# Designing an antibody Fv against NAD kinase

The surface this antibody covers on NAD kinase (nadK) from Syntrophomonas wolfei subsp. wolfei is mostly beta strand, with a glutamine-bearing turn and a mix of greasy and charged side chains.

The target sequence: MKIILVNNRFKENTEKKAQEIAGQLSALNVEVIIDNGLDEPYAGTVDFIMVLGGDGTMLRAARRYGQRAIPVLGVNMGTVGFLSNIEINELAEYLPLILREEYSLEARMMLEVAVFQQQSLLTRVFCLNELLLRSNSPRMLSFALEISGQKLEPYRGDGLIVSTTTGSTAYSLSAGGPIADPQLDAFIVTPVASHIINKRPLVVSPEREISLHLLEEREAIIGIDGQIKMDFGAENRVLIKRAPHPLLMVNLKAKPFFTSIDRSLQRQ

The starting Fv: VH: QVQLQQWGAGLLKPSETLSLTCAVYGGSFSGYYWSWIRQPPGKGLEWIGEIYHSGSTNYNPSLKSRVTISVETSKNQFSLKLSSVTAADTAVYYCAREGFLEWSVYGMDVWGRGTLVTVSS VL: DIEMTQSPDSLAVSLGERATINCRSSQSVLYSSNNKNYLAWYQQNPGQPPKLLIYWASTRESGVPDRFSGSGSGTDFTLTISSLQAEDVAVYYCQQYYSTPRTFGQGTKVEIK

Folding the sequences together gives this model.
């Protein structure tokens, strides 16, 4: 059995803890690859991914490995979020179940985000929570939204969020979007400080293609999961689709979404 | 190993329509742009256009009024039609895949063997 | 359109010597957000399709010998063959894939002196 152990090297003691866990797994004849974020993603075949840290570390793991259809377990190391399943002090208890594959999987929709220079594809990134289009200056943006070729009336404001249902509790919520059941597949399109009153949040079929481009020359940014930033100008366009594969999240310990919403949000 | 096989009529009269097909084997059709490129005898390369697996196209403006690129996803095929040909359209025509790595495109990494199309004068 | 200009048009080099080909774009092909130059180099042997050698200006394609190297950024690029071999006799093209239409340089013929 081969696993990837994902950590964040900038968190205190996470490198030491990752080595300790790798040692424990090696003693059980498990081959361990450590991904601390410095190197390229591991390219070889693995059976399981273990994420040590909070939601931010899980977001990075999802971007690197989420399209490989490999089970991903979130292990909390102190800060409780929406994406961890077990605590670090419970890992030894659950490890036999992991090795015997005695767990369930919860599929979480991901976004495929493609950035173009005019009509030329430049880059394609996958994300778990959201794409943010925002102004990079004091001026408002004027931009076009198309949904499966249908042109909506132009937007004017600070920007727009296109979120998964998993991302509904992140930036989309702060911008006035709904909380969505993360087991649903949908886009949530949430305006940011829209000047136009009739621009309400939209819930959109995951089968749609969403396109964004600027209508005026402005300095703008595309943000991905709050962790990747890309400059975005009048010659750029972005396409957003459902990614080919969902993130397969491991469920070892029941974590009821609806009964925990208020507690989880208050800790943000 | 991804391979491209291309076919179509190699001899045309002026005003006819050039029609070529390219089939993709040994790899995914989805997630890539598929291109047509031509090379007149003894001359350089000219990009004709491309198509995404979903049917979205981009054409060279110099040829746009005469070019149609289409996709048959169920067969992993894409095709080129170039209308109203003249002797200036005599070339070797290539199909190619635009490569994709590390979340970015990286040029044309797989090419067909080429089809010589001759337009009689 | 981004125009690609190569120099020289032809180049004769003794076996084992260094060959250098220059390519200039009329506009920058650097995407600053990911710090990648959207420029490729191709080798074309007689009667064959082009073969990708270098992408992102300086990254060798799998299976390409390490005597081939690419350098440059923005608008000015160089392909270097550090020690020319007999099988390197070909026409070499640069190509930008930053915008549409995709455009190629006019080609550089490399021959043995």
């Amino acid at each position: 059995m081969k696993i990837i152990l994902v950590n964040n090297r900038f968190k205190e003691n996470t490198e030491k803890k990752a080595q300790e866990i790798a040692g424990q797994l090696s003693a059980l004849n498990v081959e361990v690859i450590i991904d601390n974020g410095l190197d390229e993603p591991y390219a070889g075949t693995v059976d399981f991914i273990m994420v040590l840290g909070g939601d931010g570390t899980m977001l990075r793991a999802a971007r690197r490995y989420g399209q490989r259809a490999i089970p991903v377990l979130g292990v909390n190391m102190g800060t409780v979020g929406f994406l961890s399943n077990i605590e670090i002090n419970e890992l030894a208890e659950y490890l036999p179940l992991i090795l015997r594959e005695e767990y369930s999987l919860e599929a979480r929709m991901m976004l495929e985000v493609a950035v173009f220079q005019q009509q030329s594809l430049l880059t394609r990134v996958f994300c778990l929570n959201e794409l943010l289009l925002r102004s990079n200056s004091p001026r408002m943006l004027s931009f076009a939204l198309e949904i499966s070729g249908q042109k909506l009336e132009p937007y004017r404001g600070d920007g727009l969020i296109v979120s998964t249902t998993t991302g509904s509790t992140a930036y989309s919520l702060s911008a006035g979007g709904p909380i969505a059941d993360p087991q649903l597949d949908a886009f949530i399109v949430t305006p940011v400080a829209s000047h136009i009153i009739n621009k309400r949040p939209l819930v959109v079929s995951p089968e749609r293609e969403i396109s964004l481009h600027l209508l005026e020359e402005r300095e703008a940014i595309i943000g991905i999961d709050g962790q990747i930033k890309m400059d975005f100008g009048a010659e750029n366009r972005v396409l957003i689709k459902r990614a080919p594969h969902p993130l397969l999240m491991v469920n070892l310990k029941a974590k009821p979404f609806f009964t925990s919403i208020d507690r989880s949000l208050q800790r943000q | 190993q991804v391979q491209l096989q291309q076919w179509g009529a190699g001899l045309l009269k002026p005003s006819e329509t050039l029609s070529l097909t390219c089939a993709v084997y040994g790899g995914s059709f989805s997630g890539y742009y598929w291109s047509w490129i031509r090379q007149p005898p003894g001359k350089g390369l000219e990009w004709i256009g491309e198509i995404y697996h979903s049917g979205s196209t981009n054409y060279n403006p110099s040829l746009k009024s005469r070019v149609t690129i289409s996709v048959e996803t169920s067969k992993n095929q894409f095709s080129l039609k170039l209308s109203s040909v003249t002797a200036a359209d005599t070339a070797v025509y290539y199909c190619a895949r635009e490569g994709f790595l590390e979340w970015s495109v990286y040029g044309m990494d797989v090419w067909g063997r080429g089809t010589l199309v001759t337009v009689s004068s | 359109d981004i125009e690609m200009t190569q120099s020289p048009d032809s180049l004769a080099v003794s076996l084992g010597e260094r060959a250098t080909i220059n390519c200039r774009s009329s506009q920058s092909v650097l995407y600053s957000s990911n710090n990648k130059n959207y420029l490729a180099w191709y080798q074309q042997n007689p009667g064959q399709p082009p073969k990708l050698l270098i992408y992102w200006a300086s990254t060798r394609e799998s299976g390409v010998p390490d005597r081939f190297s690419g350098s440059g950024s923005g608008t000015d690029f160089t392909l270097t063959i550090s020690s020319l071999q007999a099988e390197d006799v070909a026409v070499y093209y640069c190509q930008q894939y930053y915008s549409t239409p995709r455009t190629f340089g006019q080609g550089t013929k490399v021959e043995i002196k």

Numbering is sequential along each chain, rather than following an antibody scheme. Binder residues are marked VH or VL, and unmarked residues belong to the target. All structures and binding outcomes here are predictions, with no experimental measurements behind them. Each step applies script-chosen substitutions to the working design, the best one so far, and is compared with it.

## Step 1: VH E102K/V105P

The binder bearing VH E102K/V105P is predicted to stick to the target better than the starting design.

The starting Fv has no reliably modelled position on the target. Now, in CDR-H3, VH Lys102 rests against Glu40 and VH Pro105 grazes Leu121 and Leu122. Lysine complements the acid and proline may stiffen the loop, but their effects cannot be separated. Both are carried forward.

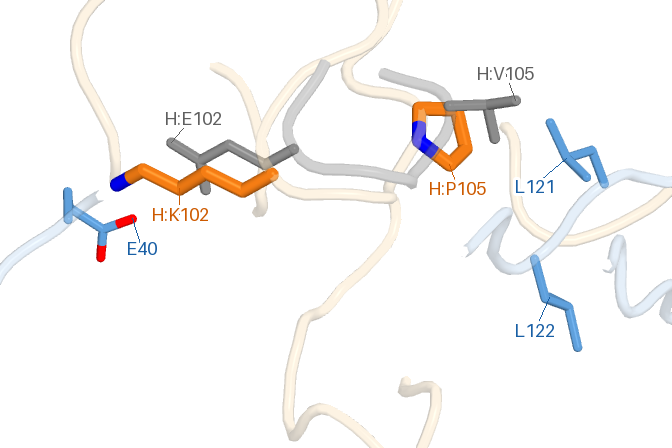
VH E102K/V105P near Glu40, Leu121 and Leu122, with old side chains gray, new ones orange and target residues blue. Only one of the repeated predictions is pictured each time, with dashes for its possible hydrogen bonds; some don't hold up in repeat predictions, and the text doesn't count them.

## Step 2: VH E50Y/K102E and VL R102Y

VH E50Y/K102E with VL R102Y is predicted to be roughly neutral for binding.

In CDR-H2, VH Glu50 only brushes Gln119, while tyrosine also skims Phe116 and Leu121. VH Glu102 leans on Pro41 but sits near the like charge of Glu40, and VL Tyr102 loses the arginine's hydrogen bond to Ser120. New contacts from VH Tyr52 to Glu112 and VH Ser54 to Lys241 may compensate. The working design stays.

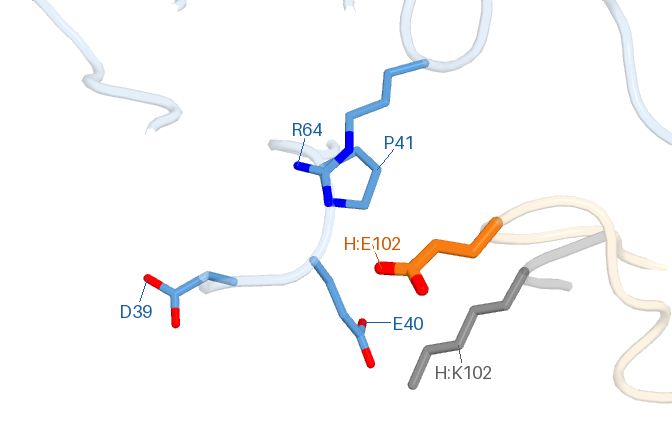
VH K102E with target Asp39, Glu40, Pro41 and Arg64.

## Step 3: VH Y33F

If VH Y33F were made, binding would probably be compromised.

VH Tyr33, in CDR-H1, lies against Leu121. Phenylalanine keeps the ring, yet the Fv can no longer be placed with confidence. The hydroxyl seems to matter, though the contacts do not show why. The tyrosine stays.

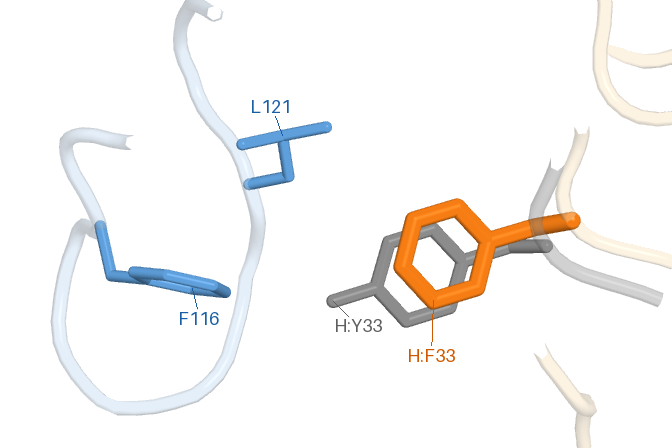
VH Y33F with target Phe116 and Leu121.

## Step 4: VH E50S/K102E

VH E50S/K102E, applied to the working design, yields a much tighter predicted binder.

VH Ser50 gives up the glutamate's faint touch on Gln119, and VH Glu102 replaces the lysine contact with a like charge near Glu40. VH Tyr52 now meets Arg124 and VL Ser99 hydrogen-bonds to Gln118, while CDR-L3 contacts with Ser120 disappear. These trades do not readily explain so large a gain. Both substitutions are kept.

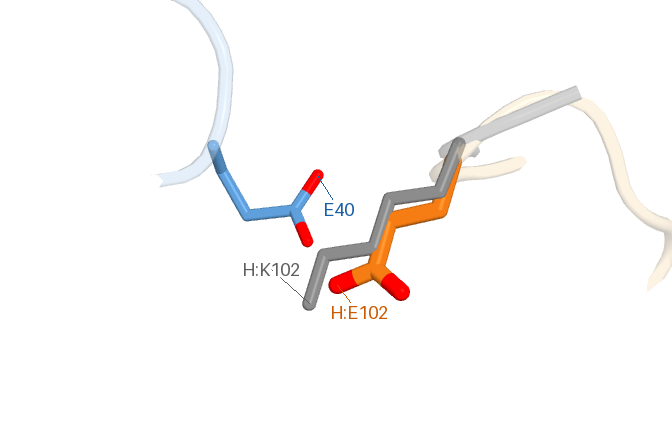
VH K102E beside target Glu40.

## Step 5: VH G31S/S50E

The binder bearing VH G31S/S50E is expected to stick less well than the working design.

VH Gly31, in CDR-H1, hydrogen-bonds to Arg124 through its backbone, whereas serine hardly reaches that residue. Glycine may allow a backbone shape that a side chain discourages. VH position 50 has no lasting contact either way, though CDR-L3 trades its Gln118 bond for bonds to Gln117 and Ser120. Neither substitution is kept.

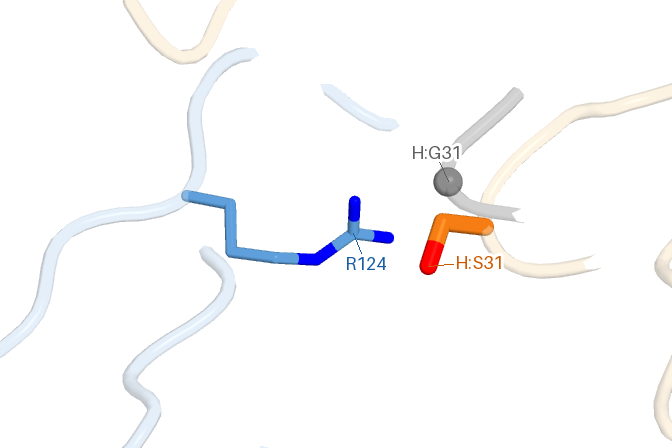
VH G31S beside target Arg124.

## Step 6: VH S50E/P105L

VH S50E/P105L is computed to be about neutral for binding.

VH Leu105 skims Leu121 and Leu122 just as proline does, and VH Glu50, like serine, finds no stable partner. The Fv shifts: VH Tyr52 moves from Arg124 to Glu112, VH Ser30 meets Pro244, and VH Asn58 leaves Gln119. Gains and losses may cancel, and the working design stands.

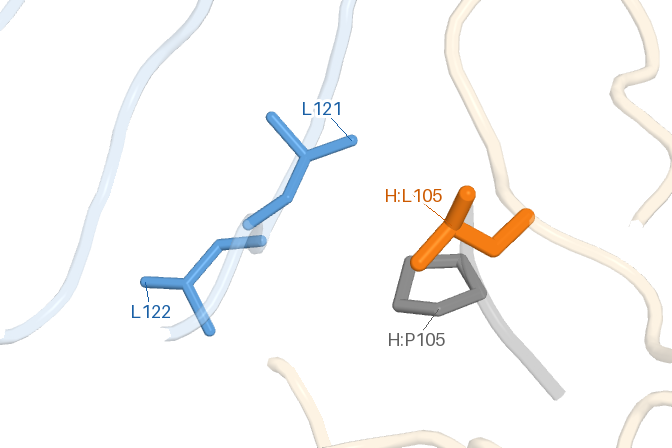
VH P105L with target Leu121 and Leu122.

## Step 7: VH E102H

If VH E102H were made, binding would probably suffer.

Histidine removes the like-charge pairing with Glu40 and leaves only a glancing contact. VH Trp103 gains Arg64 and CDR-L3 bonds to Ser120, but VH Gly31 loses its bond to Arg124. Relieving an apparent repulsion is not enough, perhaps because neighboring loops also move. The glutamate stays.

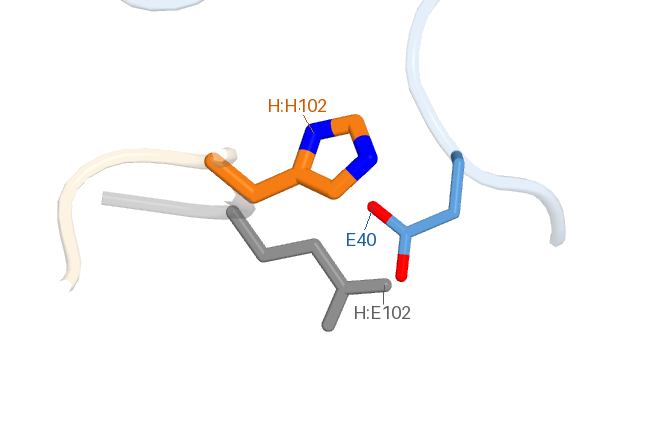
VH E102H beside target Glu40.

## Step 8: VH G31T/S50E

Applying VH G31T/S50E yields a far looser binder in the predictions.

VH Thr31 swaps glycine's backbone bond to Arg124 for a faint touch, and VH position 50 remains unengaged. CDR-L3 rearranges as in step 5, but now VH Tyr52 also leaves Arg124 and VH Trp103 leaves Val125. The two variants differ only at VH position 31, so threonine's branched bulk likely explains the steeper drop. Both substitutions are discarded.

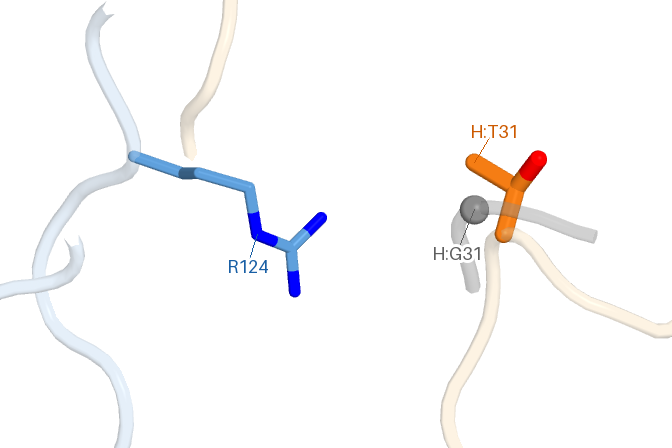
VH G31T beside target Arg124.

## Step 9: VH S104T and VL S32R/S99T

The binder bearing VH S104T and VL S32R/S99T is predicted to stick better than the working design.

Where VH Ser104 only brushes Leu122 and Thr123, threonine hydrogen-bonds to Thr123, perhaps because its methyl group helps orient the hydroxyl. VL Thr99 keeps the serine's bond to Gln118, while VL Arg32, in CDR-L1, trades a hydrogen bond to Asp231 for a light touch.

VH Pro105 settles onto Leu121 and VL Tyr98 bonds to Gln117, although VH Gly31 and VH Phe100 lose contacts. No single substitution can take the credit, and all three are carried forward.

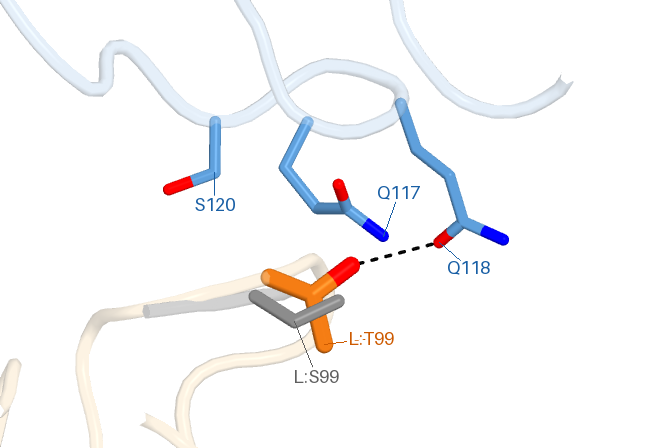
VL S99T with target Gln117, Gln118 and Ser120.

## Step 10: VH S54E and VL N34Y

VH S54E with VL N34Y is predicted to be unfavorable for binding.

Neither original residue holds the target steadily. VH Glu54 adds a salt bridge to Lys241, and VL Tyr34 hydrogen-bonds to Thr123 while lying against it and Met230. However, VH Thr104 loses its own Thr123 bond, and the VH Trp103 packing against Arg124 and Phe126 goes. The tyrosine may be displacing CDR-H3. Neither substitution is kept.

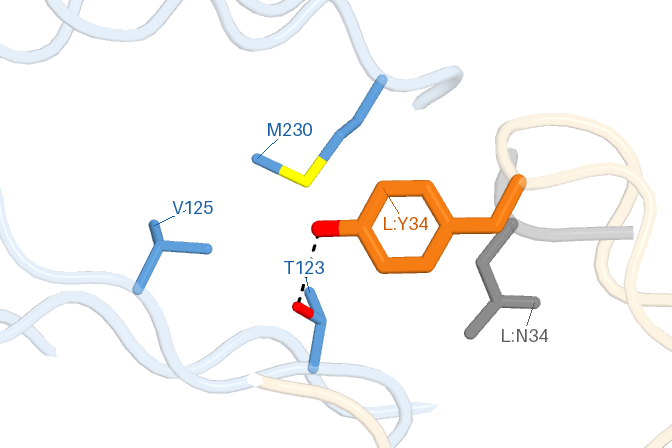
VL N34Y with target Thr123, Val125 and Met230.

## Step 11: VH E102K/P105V and VL T100S

If VH E102K/P105V and VL T100S were made, binding would probably be severely compromised.

Locally, little looks amiss. VH Lys102 replaces the like charge at Glu40, VH Val105 covers Leu122 as well as Leu121, and VL Ser100, like threonine, skims the turn around Gln118. The cost may lie elsewhere: despite gains in CDR-H1 and CDR-H2, VH Trp103 loses packing with Arg124, VH Thr104 its bond to Thr123, and VL Tyr98 its bond to Gln117. The working design is unchanged.

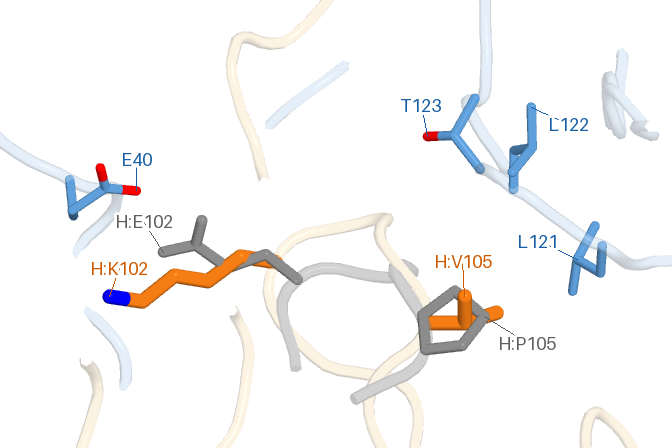
VH E102K/P105V with target Glu40, Leu121, Leu122 and Thr123.

## Step 12: VL T100L

VL T100L yields a binder modelled as about equivalent to the working design.

In CDR-L3, leucine turns threonine's light touches into firmer packing against Gln119 and Ser120, and VL Arg32 forms a salt bridge with Asp231. VH Asn58 loses its hold on Gln119, which may offset those gains. The threonine stays.

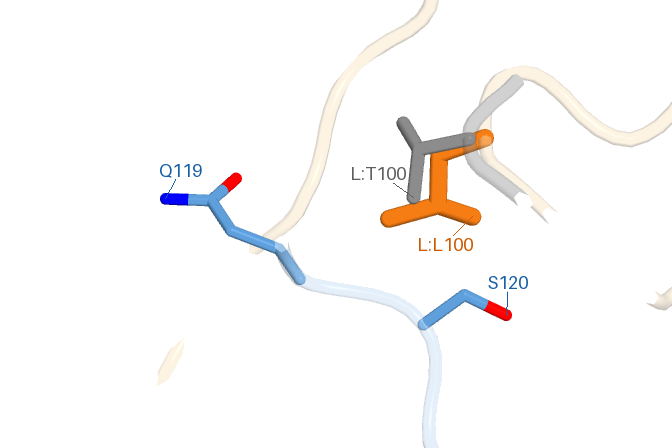
VL T100L with target Gln119 and Ser120.

## Step 13: VH S56D/E102Q

The binder bearing VH S56D/E102Q is expected to stick about as well as the working design.

VH position 56, in CDR-H2, has no consistent partner before or after. VH Gln102 removes the like charge near Glu40 without forming a stable contact. VH Phe100 regains Leu121 and Arg124, and VL Arg32 pairs with Asp231, to no evident benefit. Neither substitution is adopted.

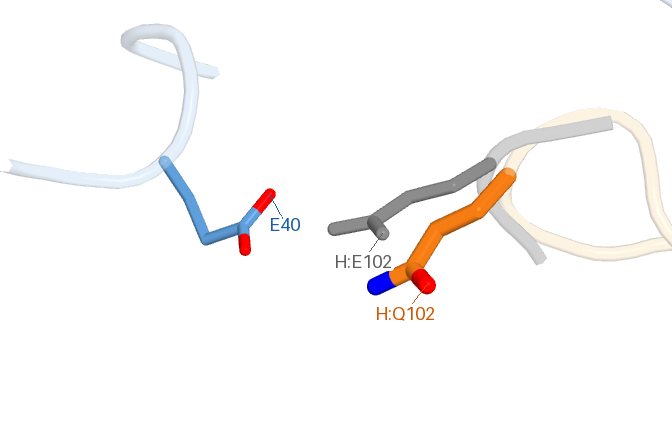
VH E102Q beside target Glu40.

## Step 14: VH E102Q and VL N34Y

VH E102Q with VL N34Y is computed to be unfavorable for binding.

VH Gln102 replaces the like-charge pairing with a hydrogen bond to Glu40, and VL Tyr34, unlike asparagine, engages Thr123 and Met230. VH Trp103 again loses packing with Arg124 and Phe126. Since the glutamine is tolerated in step 13 and the tyrosine also features in step 10, the tyrosine is the likelier cause. Both are dropped.

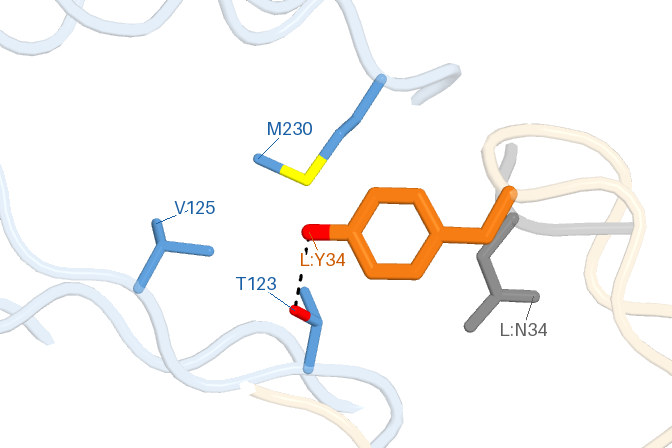
VL N34Y with target Thr123, Val125 and Met230.

## The final design: VH E50S/S104T/V105P and VL S32R/S99T

The best design is the one from step 9. It has a confidently modelled interface and is predicted to bind far better than the start.

Its sequence: VH: QVQLQQWGAGLLKPSETLSLTCAVYGGSFSGYYWSWIRQPPGKGLEWIGSIYHSGSTNYNPSLKSRVTISVETSKNQFSLKLSSVTAADTAVYYCAREGFLEWTPYGMDVWGRGTLVTVSS VL: DIEMTQSPDSLAVSLGERATINCRSSQSVLYRSNNKNYLAWYQQNPGQPPKLLIYWASTRESGVPDRFSGSGSGTDFTLTISSLQAEDVAVYYCQQYYTTPRTFGQGTKVEIK

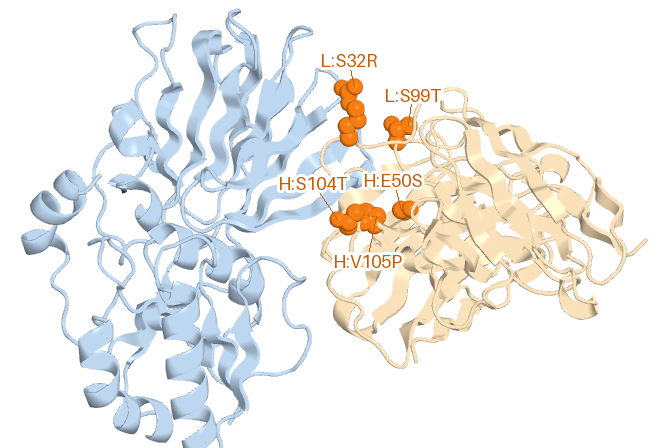
The final complex, with the target pale blue, the binder pale orange and side chains that differ from the start as orange spheres.

## What this target wants

The predictions favor a binder that grips the stretch from Gln117 to Phe126. Rings cover the greasy parts: VH Tyr33 and VH Pro105 on Leu121, VL Tyr31, VL Tyr38 and VL Tyr98 on Leu122, and VH Trp103 on Phe126. VH Trp103 and VH Tyr52 also lie against Arg124 and hydrogen-bond to it.

Polar side chains complete the grip: VH Thr104 bonds to Thr123, VH Asn58 to the Gln119 backbone, VL Thr99 to Gln118 and VL Arg102 to Ser120. The favored design also has glycine at VH 31, and pairs serine at VH 50 with glutamate at VH 102 despite nearby Glu40.

The predictions disfavor phenylalanine at VH 33 and histidine at VH 102. Combined substitutions also argue against serine or threonine at VH 31 and tyrosine at VL 34. New contacts appear to be a poor trade when they loosen CDR-H3's hold on Thr123, Arg124 and Phe126.